# Designing an antibody Fv against a helix-turn-helix protein

The target is a helix-turn-helix protein from *Nitratireductor basaltis*.

Target sequence: MKLKQYLETTGTSQATLADALRISQAAISRYVRGERFPDRNMILKIQRATKGKVKPRDWFEEEGEAA

Starting binder, with VH and VL each numbered sequentially: VH: QVQLVQSGAEVKKPGSSVKVSCKASGGISRLLAISWVRQAPGQGLEWMGWILLRFGVTNYAQKFQGRVIITADESSNTAYMELNSLKSEDTAVYYCAKTYKSLDDGEYGYVLLILDIWGQGTMVTVSS VL: DIVLTQTPLSLPVSLGDQASISCRSSQSLLYSEGFNSLHWYLQKPGQSPKLLIYKASNRASGVPDRFSGSGSGTDFTLKISRVEAEDLGVYFCSQGTYLTPFTFGAGTKLELK

Computed backbone of the complex, before any changes:
């Protein structure tokens, strides 16, 4: 599921997730708002911290056309 | 329809640097990523790294870590690859390639990346 | 890194022959049912590589139906039912994900006998 949806459905605060990832709450806010994109390591850390609910694919949109 | 147009051929001395440009027609902000791949004369393809164009997030192949810098300028629709401390072994054609993504709906949610459109290539020759 | 091993490295043919090229991966490329991260490229002399087959079996736009891809997991095959002169060149298999480095096979040169 998307990160925003995860926080809403689980009742997890941005501060709680930020503490778990050892990053600022401002950084979590930017990920939630789509203003910042996680690198490979951060995608994996978020996946672990959300117990697999926020997956690598959840950071991407489906493309409208095939190659 | 995206087209990738690269800068012209370059001849460089050992120890110098080269910066190759890759301009995307039809705009770069809709593209996910640009990869850079090189091919030495008579050899295979070697991936160097990619950049997520909107956010500037990069990933480099371990072999090039510390020597390669990949950047992008959204306002000019251009990506760049800079290779430093050139050696004769760096003589190659350098390609940029657009990334097409395919999303896995399985348990782990993988993201497959496919290099679907390639630039025309830039020959870089390193000789004394 | 995932190693891709192509065989043969050189494939001499006559026009009209059927051709078959193999790519073997050091790790499974099957990420979910029918979701293989193996792709095929053709590089004609003096040209950049062009996408031929993606996700093991899907033809890219404009690719003739004489090209077909098959296989799953670690073993993949590209077939050309009837080789034409425009099919000559070097064929590469490749793989990559957002989380793994891209790698390529060494290439198979399809050439006239």
């Amino acid at each position: 599921m998307k990160l925003k949806q995860y926080l809403e459905t689980t009742g997890t605060s941005q501060a709680t997730l930020a503490d778990a990832l050892r990053i600022s709450q401002a950084a979590i806010s930017r990920y939630v708002r789509g203003e910042r994109f996680p690198d490979r390591n951060m995608i994996l850390k978020i996946q672990r911290a959300t117990k697999g609910k926020v997956k690598p694919r959840d950071w991407f949109e489906e493309e409208g056309e095939a190659a | 329809q995206v087209q990738l147009v690269q800068s012209g051929a370059e001849v460089k001395k050992p120890g110098s640097s080269v910066k190759v440009s890759c301009k995307a027609s039809g705009g770069i902000s809709r593209l996910l990523a640009i990869s850079w791949v090189r091919q030495a004369p008579g050899q295979g393809l070697e991936w160097m790294g990619w950049i997520l164009l909107r956010f500037g997030v990069t990933n480099y192949a371990q072999k090039f870590q510390g020597r390669v810098i990949i950047t992008a300028d959204e306002s000019s629709n251009t990506a760049y690859m800079e290779l430093n401390s050139l050696k004769s072994e760096d003589t190659a054609v350098y390609y940029c390639a657009k990334t097409y993504k395919s999303l896995d709906d399985g348990e782990y949610g993988y993201v497959l990346l496919i290099l679907d459109i390639w630039g025309q290539g830039t020959m870089v020759t390193v000789s004394s | 890194d995932i190693v891709l091993t192509q065989t043969p490295l050189s494939l001499p043919v006559s026009l009209g022959d059927q051709a078959s090229i193999s790519c073997r991966s050091s790790q499974s490329l099957l990420y979910s049912e029918g979701f293989n991260s193996l792709h095929w490229y053709l590089q004609k002399p003096g040209q950049s590589p062009k996408l031929l087959i993606y996700k093991a079996s899907n033809r890219a736009s404009g690719v003739p139906d004489r090209f077909s891809g098959s296989g799953s997991g670690t073993d993949f095959t590209l077939k050309i039912s009837r080789v034409e002169a425009e099919d000559l060149g070097v064929y590469f298999c490749s793989q990559g994900t957002y989380l793994t480095p891209f790698t390529f096979g060494a290439g198979t040169k399809l050439e006239l006998k």

Every structure and binding effect described here is a computer prediction, not a measurement.

## Mutant 1

Problem: The template, meaning the best design so far, is initially the starting binder. VH takes V to W at position 57, D to V at position 104 and G to T at position 109. VH V57 rests on target D39, while the backbones of VH D104 and G109 hydrogen-bond to target R57. How would these substitutions change predicted engagement?

Solution: They greatly weaken it, and the template stays. The mutant cannot be placed reliably on the target, so contacts offer no explanation, and no single substitution can be blamed.

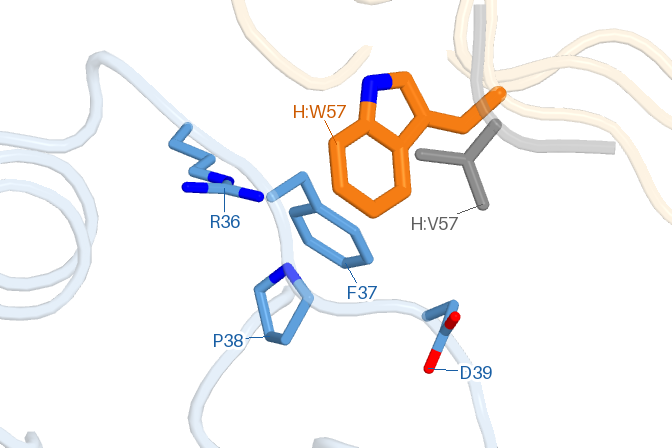
V to W at VH position 57 near target R36, F37, P38 and D39, with the old side chain gray, the new one orange and target residues blue. Dashes in these pictures mark polar contacts in a single prediction; the text goes by what most predictions agree on, which may be fewer bonds.

## Mutant 2

Problem: VL L99, in CDR-L3, lies against target R40, L44 and P56. Is there any predicted binding penalty from L to I at position 99?

Solution: None; it is a bonus, and this mutant becomes the template. VL I99 keeps target L44, gives up P56 and hydrogen-bonds through its backbone to R40. Elsewhere, VH K101 leaves target E63. Isoleucine branches nearer the backbone, which may settle the loop into a shape suited to the new bond.

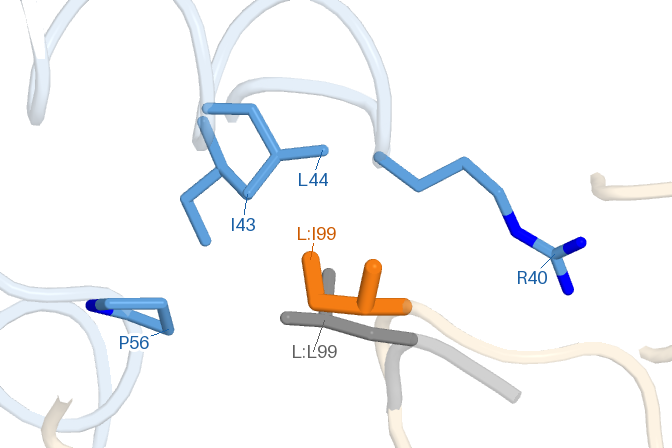
L to I at VL position 99, with target R40, I43, L44 and P56.

## Mutant 3

Problem: VL Y98, also in CDR-L3, touches target F37, I43 and F60 and hydrogen-bonds to the backbone of P38. Categorise Y to R at position 98: affinity-enhancing, affinity-reducing or affinity-neutral.

Solution: It is predicted to be sharply affinity-reducing and is discarded. No dependable binding arrangement emerges. A flexible, charged side chain is probably a poor replacement for a ring on this hydrophobic patch, especially near positively charged target R40.

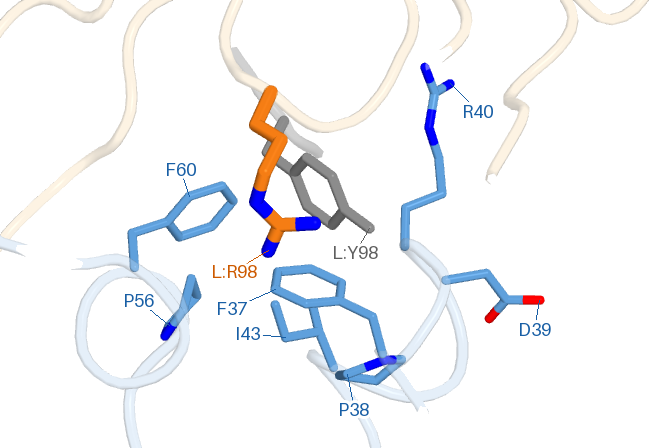
Y to R at VL position 98, overlaid on the template's pose, with target residues including F37, P38, R40, I43 and F60.

## Mutant 4

Problem: VH G109, in CDR-H3, shares a backbone-to-backbone hydrogen bond with target R57. What is the net effect on binding when the template takes G to W at position 109?

Solution: A large net loss is predicted, so glycine stays. VH W109 only grazes target R57, the hydrogen bond disappears and the binder shifts. VH L31 and Y108 find new contacts, but VH L32 and L103 lose target F60, and VH L103 also loses target R57. This close backbone approach probably leaves no room for a bulky side chain.

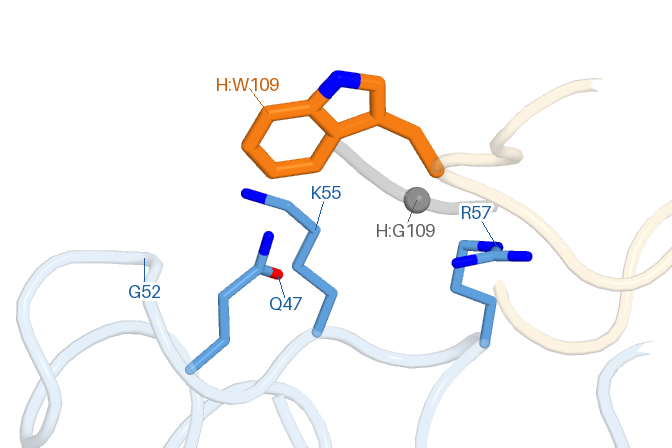
G to W at VH position 109, with target Q47, G52, K55 and R57.

## Mutant 5

Problem: VL Y98 meets target F37, I43 and F60 and bonds to the P38 backbone. Would Y to F at position 98 leave the mutant binding any differently from the template?

Solution: Yes, it is predicted to bind more weakly, and tyrosine stays. Phenylalanine keeps the same hydrophobic partners but loses the hydrogen bond, while VH L103 slips off target F60. Since the side chains differ only by a hydroxyl, that group probably helps anchor the ring.

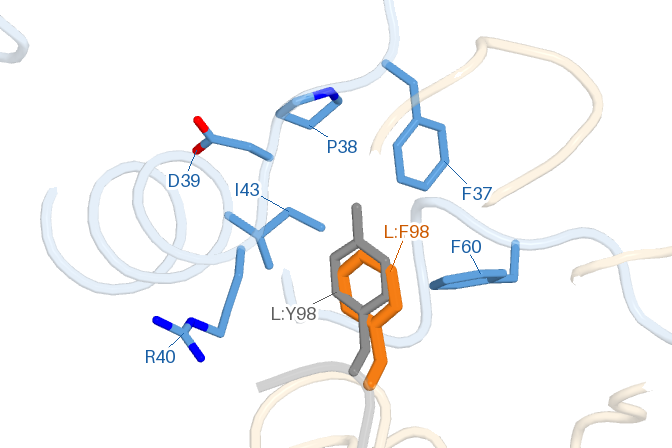
Y to F at VL position 98, with target residues including F37, P38, I43 and F60.

## Mutant 6

Problem: VH L52, in CDR-H2, sits against target F37. How would L to I at position 52 change the binder's engagement?

Solution: It strengthens predicted engagement and is carried forward. VH I52 still meets target F37, so the visible changes lie elsewhere. VH L31 gains target F37 and F60, and VH L103 gains target E61, while VH L32 loses target F60 and VL Y98 loses target F37. The altered branching may let the surrounding hydrophobic residues fit together better.

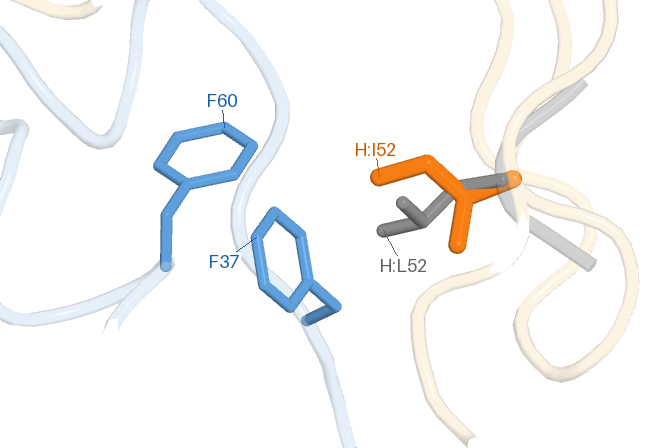
L to I at VH position 52, with target F37 and F60.

## Mutant 7

Problem: VH K101, in CDR-H3, contacts target F60. Is there any predicted binding penalty from K to H at position 101?

Solution: None; it is a bonus, and histidine joins the template. VH H101 touches target F60 and E63, hydrogen-bonds to the E61 backbone and bonds through its own backbone to E63. VH Y100 gains target E63 and a bond to the G64 backbone, and VH R30 forms a salt bridge with target E61, which VH L103 leaves. A compact polar ring appears to organise the target's acidic tail better than a flexible positive charge.

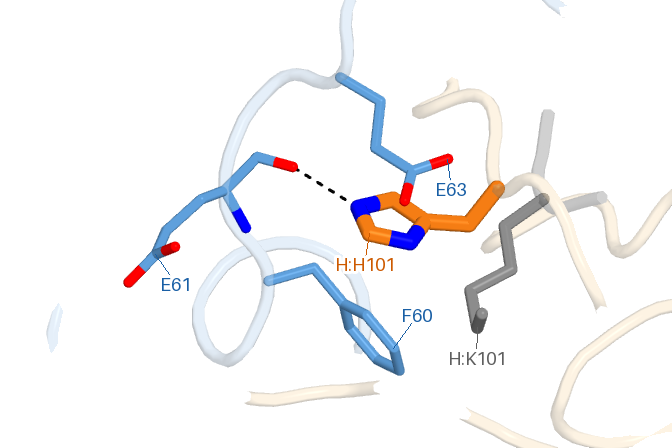
K to H at VH position 101, with target F60, E61 and E63.

## Mutant 8

Problem: VH L103, in CDR-H3, nestles against target R57, F60 and E62. Categorise L to F at position 103: affinity-enhancing, affinity-reducing or affinity-neutral.

Solution: It is computed to be strongly affinity-reducing, so leucine stays. The ring keeps target R57 and F60 but trades E62 for E61. Despite gains elsewhere, VH H101 no longer rests against target E63, and VH D116 and I117 lose their contacts with target A67. The larger, flatter side chain may displace the tail.

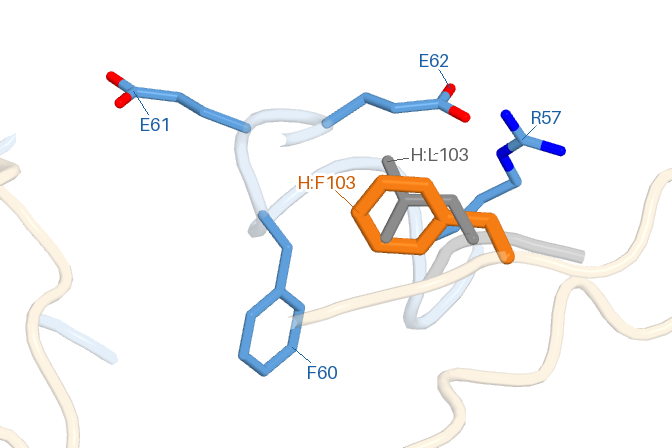
L to F at VH position 103, with target R57, F60, E61 and E62.

## Mutant 9

Problem: In the current template, VL Y98 touches target F37, I43 and F60 and bonds to the P38 backbone. What is the net effect on binding of Y to W at position 98?

Solution: A net loss is predicted, and the template is unchanged. Tryptophan lies against target R40, I43, L44 and P56, abandoning F37, F60 and the P38 bond. Neighbouring VL I99 loses its packing against target R40 and L44, suggesting that the bigger ring intrudes on its space.

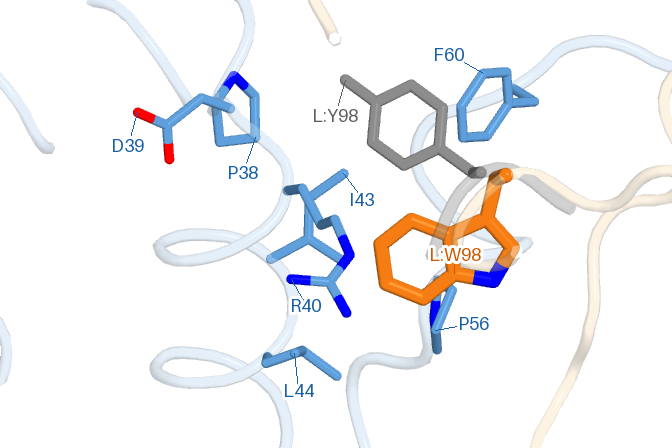
Y to W at VL position 98, with target residues including P38, R40, I43, L44, P56 and F60.

## Mutant 10

Problem: VH L31, in CDR-H1, touches target F37 and F60. Would L to Y at position 31 leave the mutant binding any differently?

Solution: No, predicted binding is essentially the same, and leucine stays. Tyrosine keeps those partners and adds target E61, while VH R30 exchanges its salt bridge with target E61 for a bond to the target's G34 backbone. These changes may offset each other, or simply matter little.

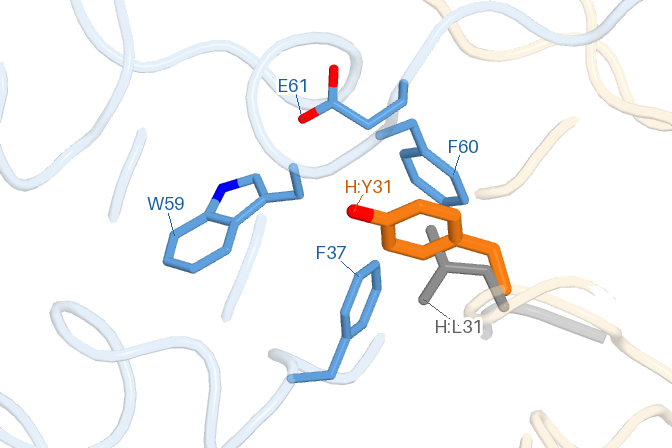
L to Y at VH position 31, with target F37, W59, F60 and E61.

## Mutant 11

Problem: VH H101 rests on target F60 and E63 and hydrogen-bonds with E61 and E63. How would H to L at position 101 change engagement?

Solution: It weakens predicted engagement, so histidine stays. Leucine retains only target F60. A new salt bridge from VH K98 to target E63 and contact between VH L103 and target E61 do not compensate. Hydrophobic contact alone seems a poor exchange for histidine's hydrogen bonding.

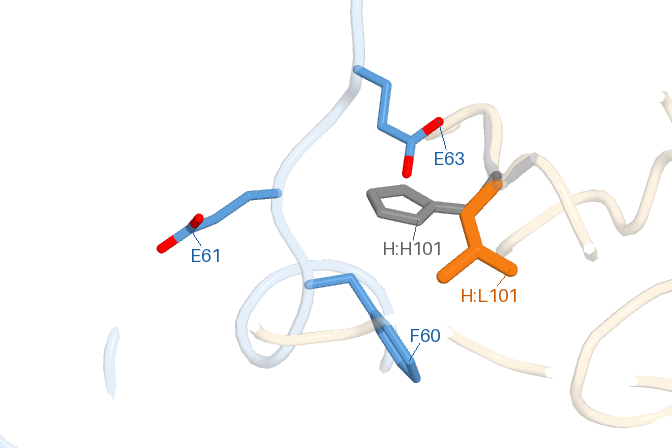
H to L at VH position 101, with target F60, E61 and E63.

## Mutant 12

Problem: VH takes A to L at position 33, T to V at position 99 and E to P at position 107. VH A33, in CDR-H1, has no stable target contact. In CDR-H3, T99 brushes target E63 and the E107 backbone bonds to target K55. Is there any predicted binding penalty?

Solution: None; together they are a bonus, and all enter the template. Contacts at the substituted positions are unchanged. VL Y98 gains target R40, VH R30 loses its salt bridge, and VH D105 approaches like-charged target E62. These contacts do not explain the gain. Proline might stiffen the loop, or the other substitutions improve internal packing, but none is tested alone.

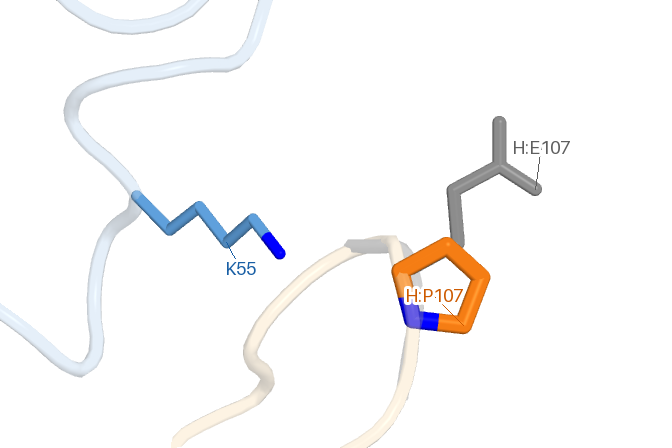
E to P at VH position 107, with target K55.

## Mutant 13

Problem: VH takes Y to Q at position 100 and D to N at position 116, both in CDR-H3; VL takes Y to W at position 98. VH Y100 lines target E63 through A66 and bonds to the G64 backbone. VH D116 bonds to the target's A67 backbone. VL Y98 contacts target F37, P38, R40, I43 and F60. Is the set affinity-enhancing, affinity-reducing or affinity-neutral?

Solution: It is predicted to be severely affinity-reducing and is dropped. Neither new VH residue holds the target, and VH I117 and VL Y54 also lose the tail. VL W98 lacks target F37 and the P38 bond. Releasing the tail probably adds to the cost already predicted for tryptophan alone.

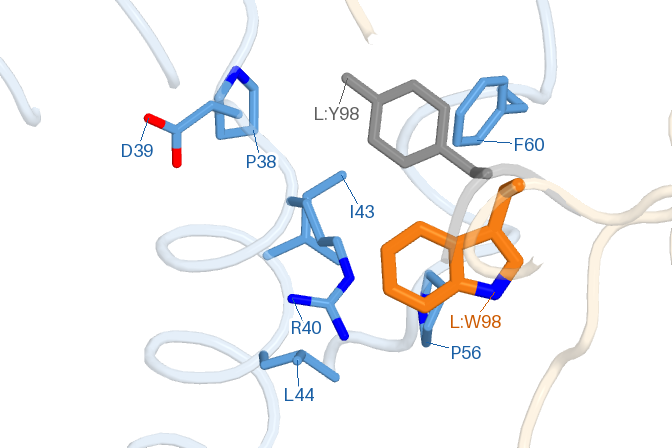
Y to W at VL position 98, with target residues including P38, R40, I43 and F60.

## Mutant 14

Problem: VH takes R to K at position 30 and Y to Q at position 108; VL takes Y to H at position 98. VH R30 grazes target E61, the VH Y108 backbone bonds to target Q47, and VL Y98 covers its hydrophobic patch while bonding to target P38. What is the net effect on binding?

Solution: A large net loss is predicted, and the template stands. VH K30 meets target E62, and VH Q108 keeps the backbone bond. VL H98 loses target F37 and P38, while VH Y100 loses target E63 and G64. Earlier mutants make VL position 98 a likely contributor, though its share is unknown.

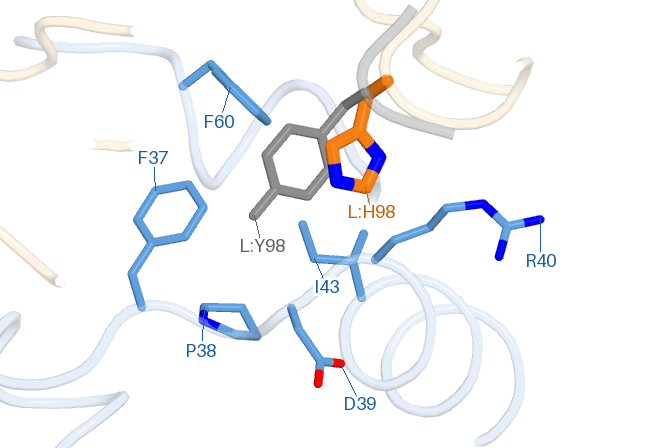
Y to H at VL position 98, with target residues including F37, P38, R40, I43 and F60.

## Mutant 15

Problem: VL takes A to Y at position 60, S to I at position 61 and I to R at position 99. VL A60 and S61, in CDR-L2, skim the tip of the target's tail. VL I99 touches target R40 and L44, with a backbone bond to R40. Would this mutant bind any differently?

Solution: Yes, it is expected to bind far more weakly and is set aside. The new CDR-L2 residues make no lasting target contact, and VH Y100 loses target E63 and G64. VL R99 keeps the backbone bond and target L44 but brings positive charge close to target R40. Repulsion plausibly contributes, though it is not isolated.

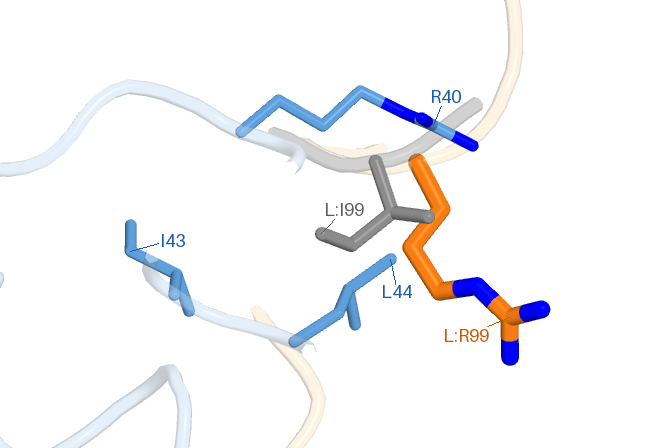
I to R at VL position 99, with target R40, I43 and L44.

## Mutant 16

Problem: VH L103 lies against target R57, F60 and E62. How would L to W at position 103 change engagement?

Solution: It weakens modelled engagement, so leucine stays. Tryptophan keeps these partners and adds target E61. The VH G106 backbone gains a bond to target R57, but VH D105 loses its salt bridge to that arginine. As with phenylalanine, aromatic bulk seems to disturb neighbouring interactions.

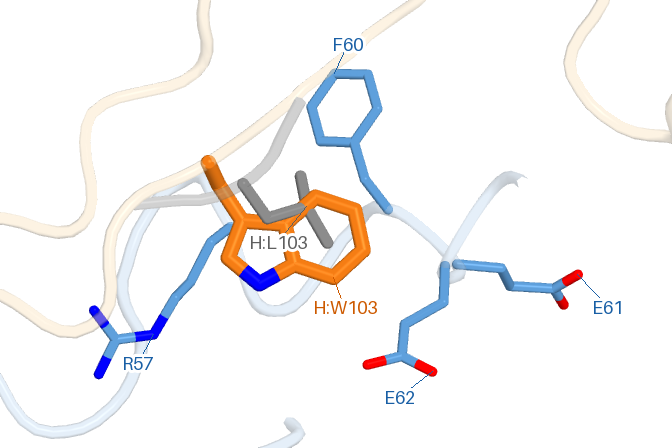
L to W at VH position 103, with target R57, F60, E61 and E62.

## Mutant 17

Problem: VH R30, in CDR-H1, only brushes target E61. Is there any predicted binding penalty from R to T at position 30?

Solution: None, and no bonus either, so the template stays. Threonine makes no consistent target contact, suggesting that arginine contributes little in this template.

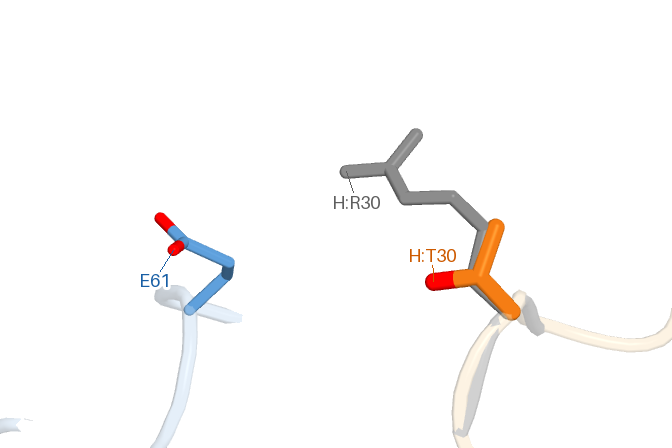
R to T at VH position 30, with target E61.

## Mutant 18

Problem: VH L31 rests against target F37 and F60. Categorise L to M at position 31: affinity-enhancing, affinity-reducing or affinity-neutral.

Solution: It is predicted to be about affinity-neutral, and leucine stays. Methionine reaches the same aromatic rings, as tyrosine does, so this site appears to accept hydrophobic surfaces of varied shape.

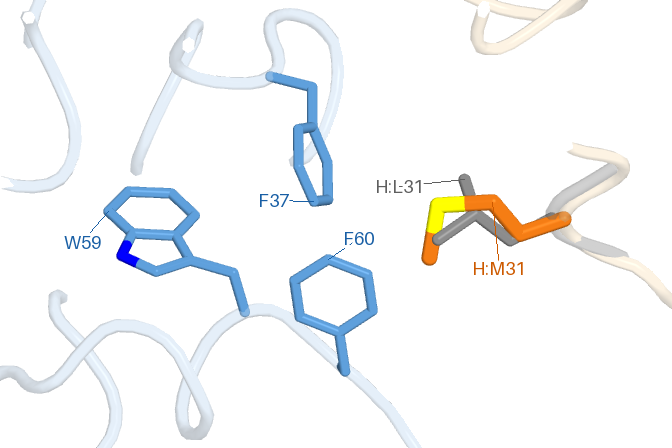
L to M at VH position 31, with target F37, W59 and F60.

## The final design and what the target wants

Mutant 12 is the overall best and is predicted to bind far better than the starting binder. In VL it carries L to I at position 99. In VH it carries A to L at position 33, L to I at position 52, T to V at position 99, K to H at position 101 and E to P at position 107.

Final sequence: VH: QVQLVQSGAEVKKPGSSVKVSCKASGGISRLLLISWVRQAPGQGLEWMGWIILRFGVTNYAQKFQGRVIITADESSNTAYMELNSLKSEDTAVYYCAKVYHSLDDGPYGYVLLILDIWGQGTMVTVSS VL: DIVLTQTPLSLPVSLGDQASISCRSSQSLLYSEGFNSLHWYLQKPGQSPKLLIYKASNRASGVPDRFSGSGSGTDFTLKISRVEAEDLGVYFCSQGTYITPFTFGAGTKLELK

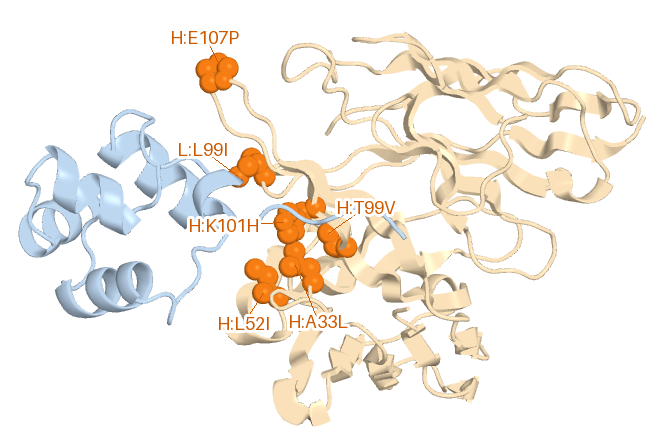
The whole final complex, with the target pale blue, the binder pale orange and side chains that differ from the start as orange spheres.

Over the target's hydrophobic F37, I43, L44 and F60, the predictions favor well-fitted nonpolar side chains. Isoleucine outperforms leucine at VH position 52 and VL position 99, while VH position 31 accepts leucine, methionine or tyrosine. VL position 98 prefers tyrosine, which combines ring packing with a hydrogen bond to target P38.

Around target R57, they favor a close CDR-H3 backbone approach, with glycine at VH position 109 and leucine at VH position 103. Along the acidic tail, they favor rings that can hydrogen-bond: VH H101 and probably VH Y100, which is changed only in combination. VH L33, V99 and P107 are supported only as a group.

The predictions argue against aromatic bulk at VH positions 103 and 109, leucine at VH position 101, replacing VL Y98 and, less certainly, placing positive charge beside target R40.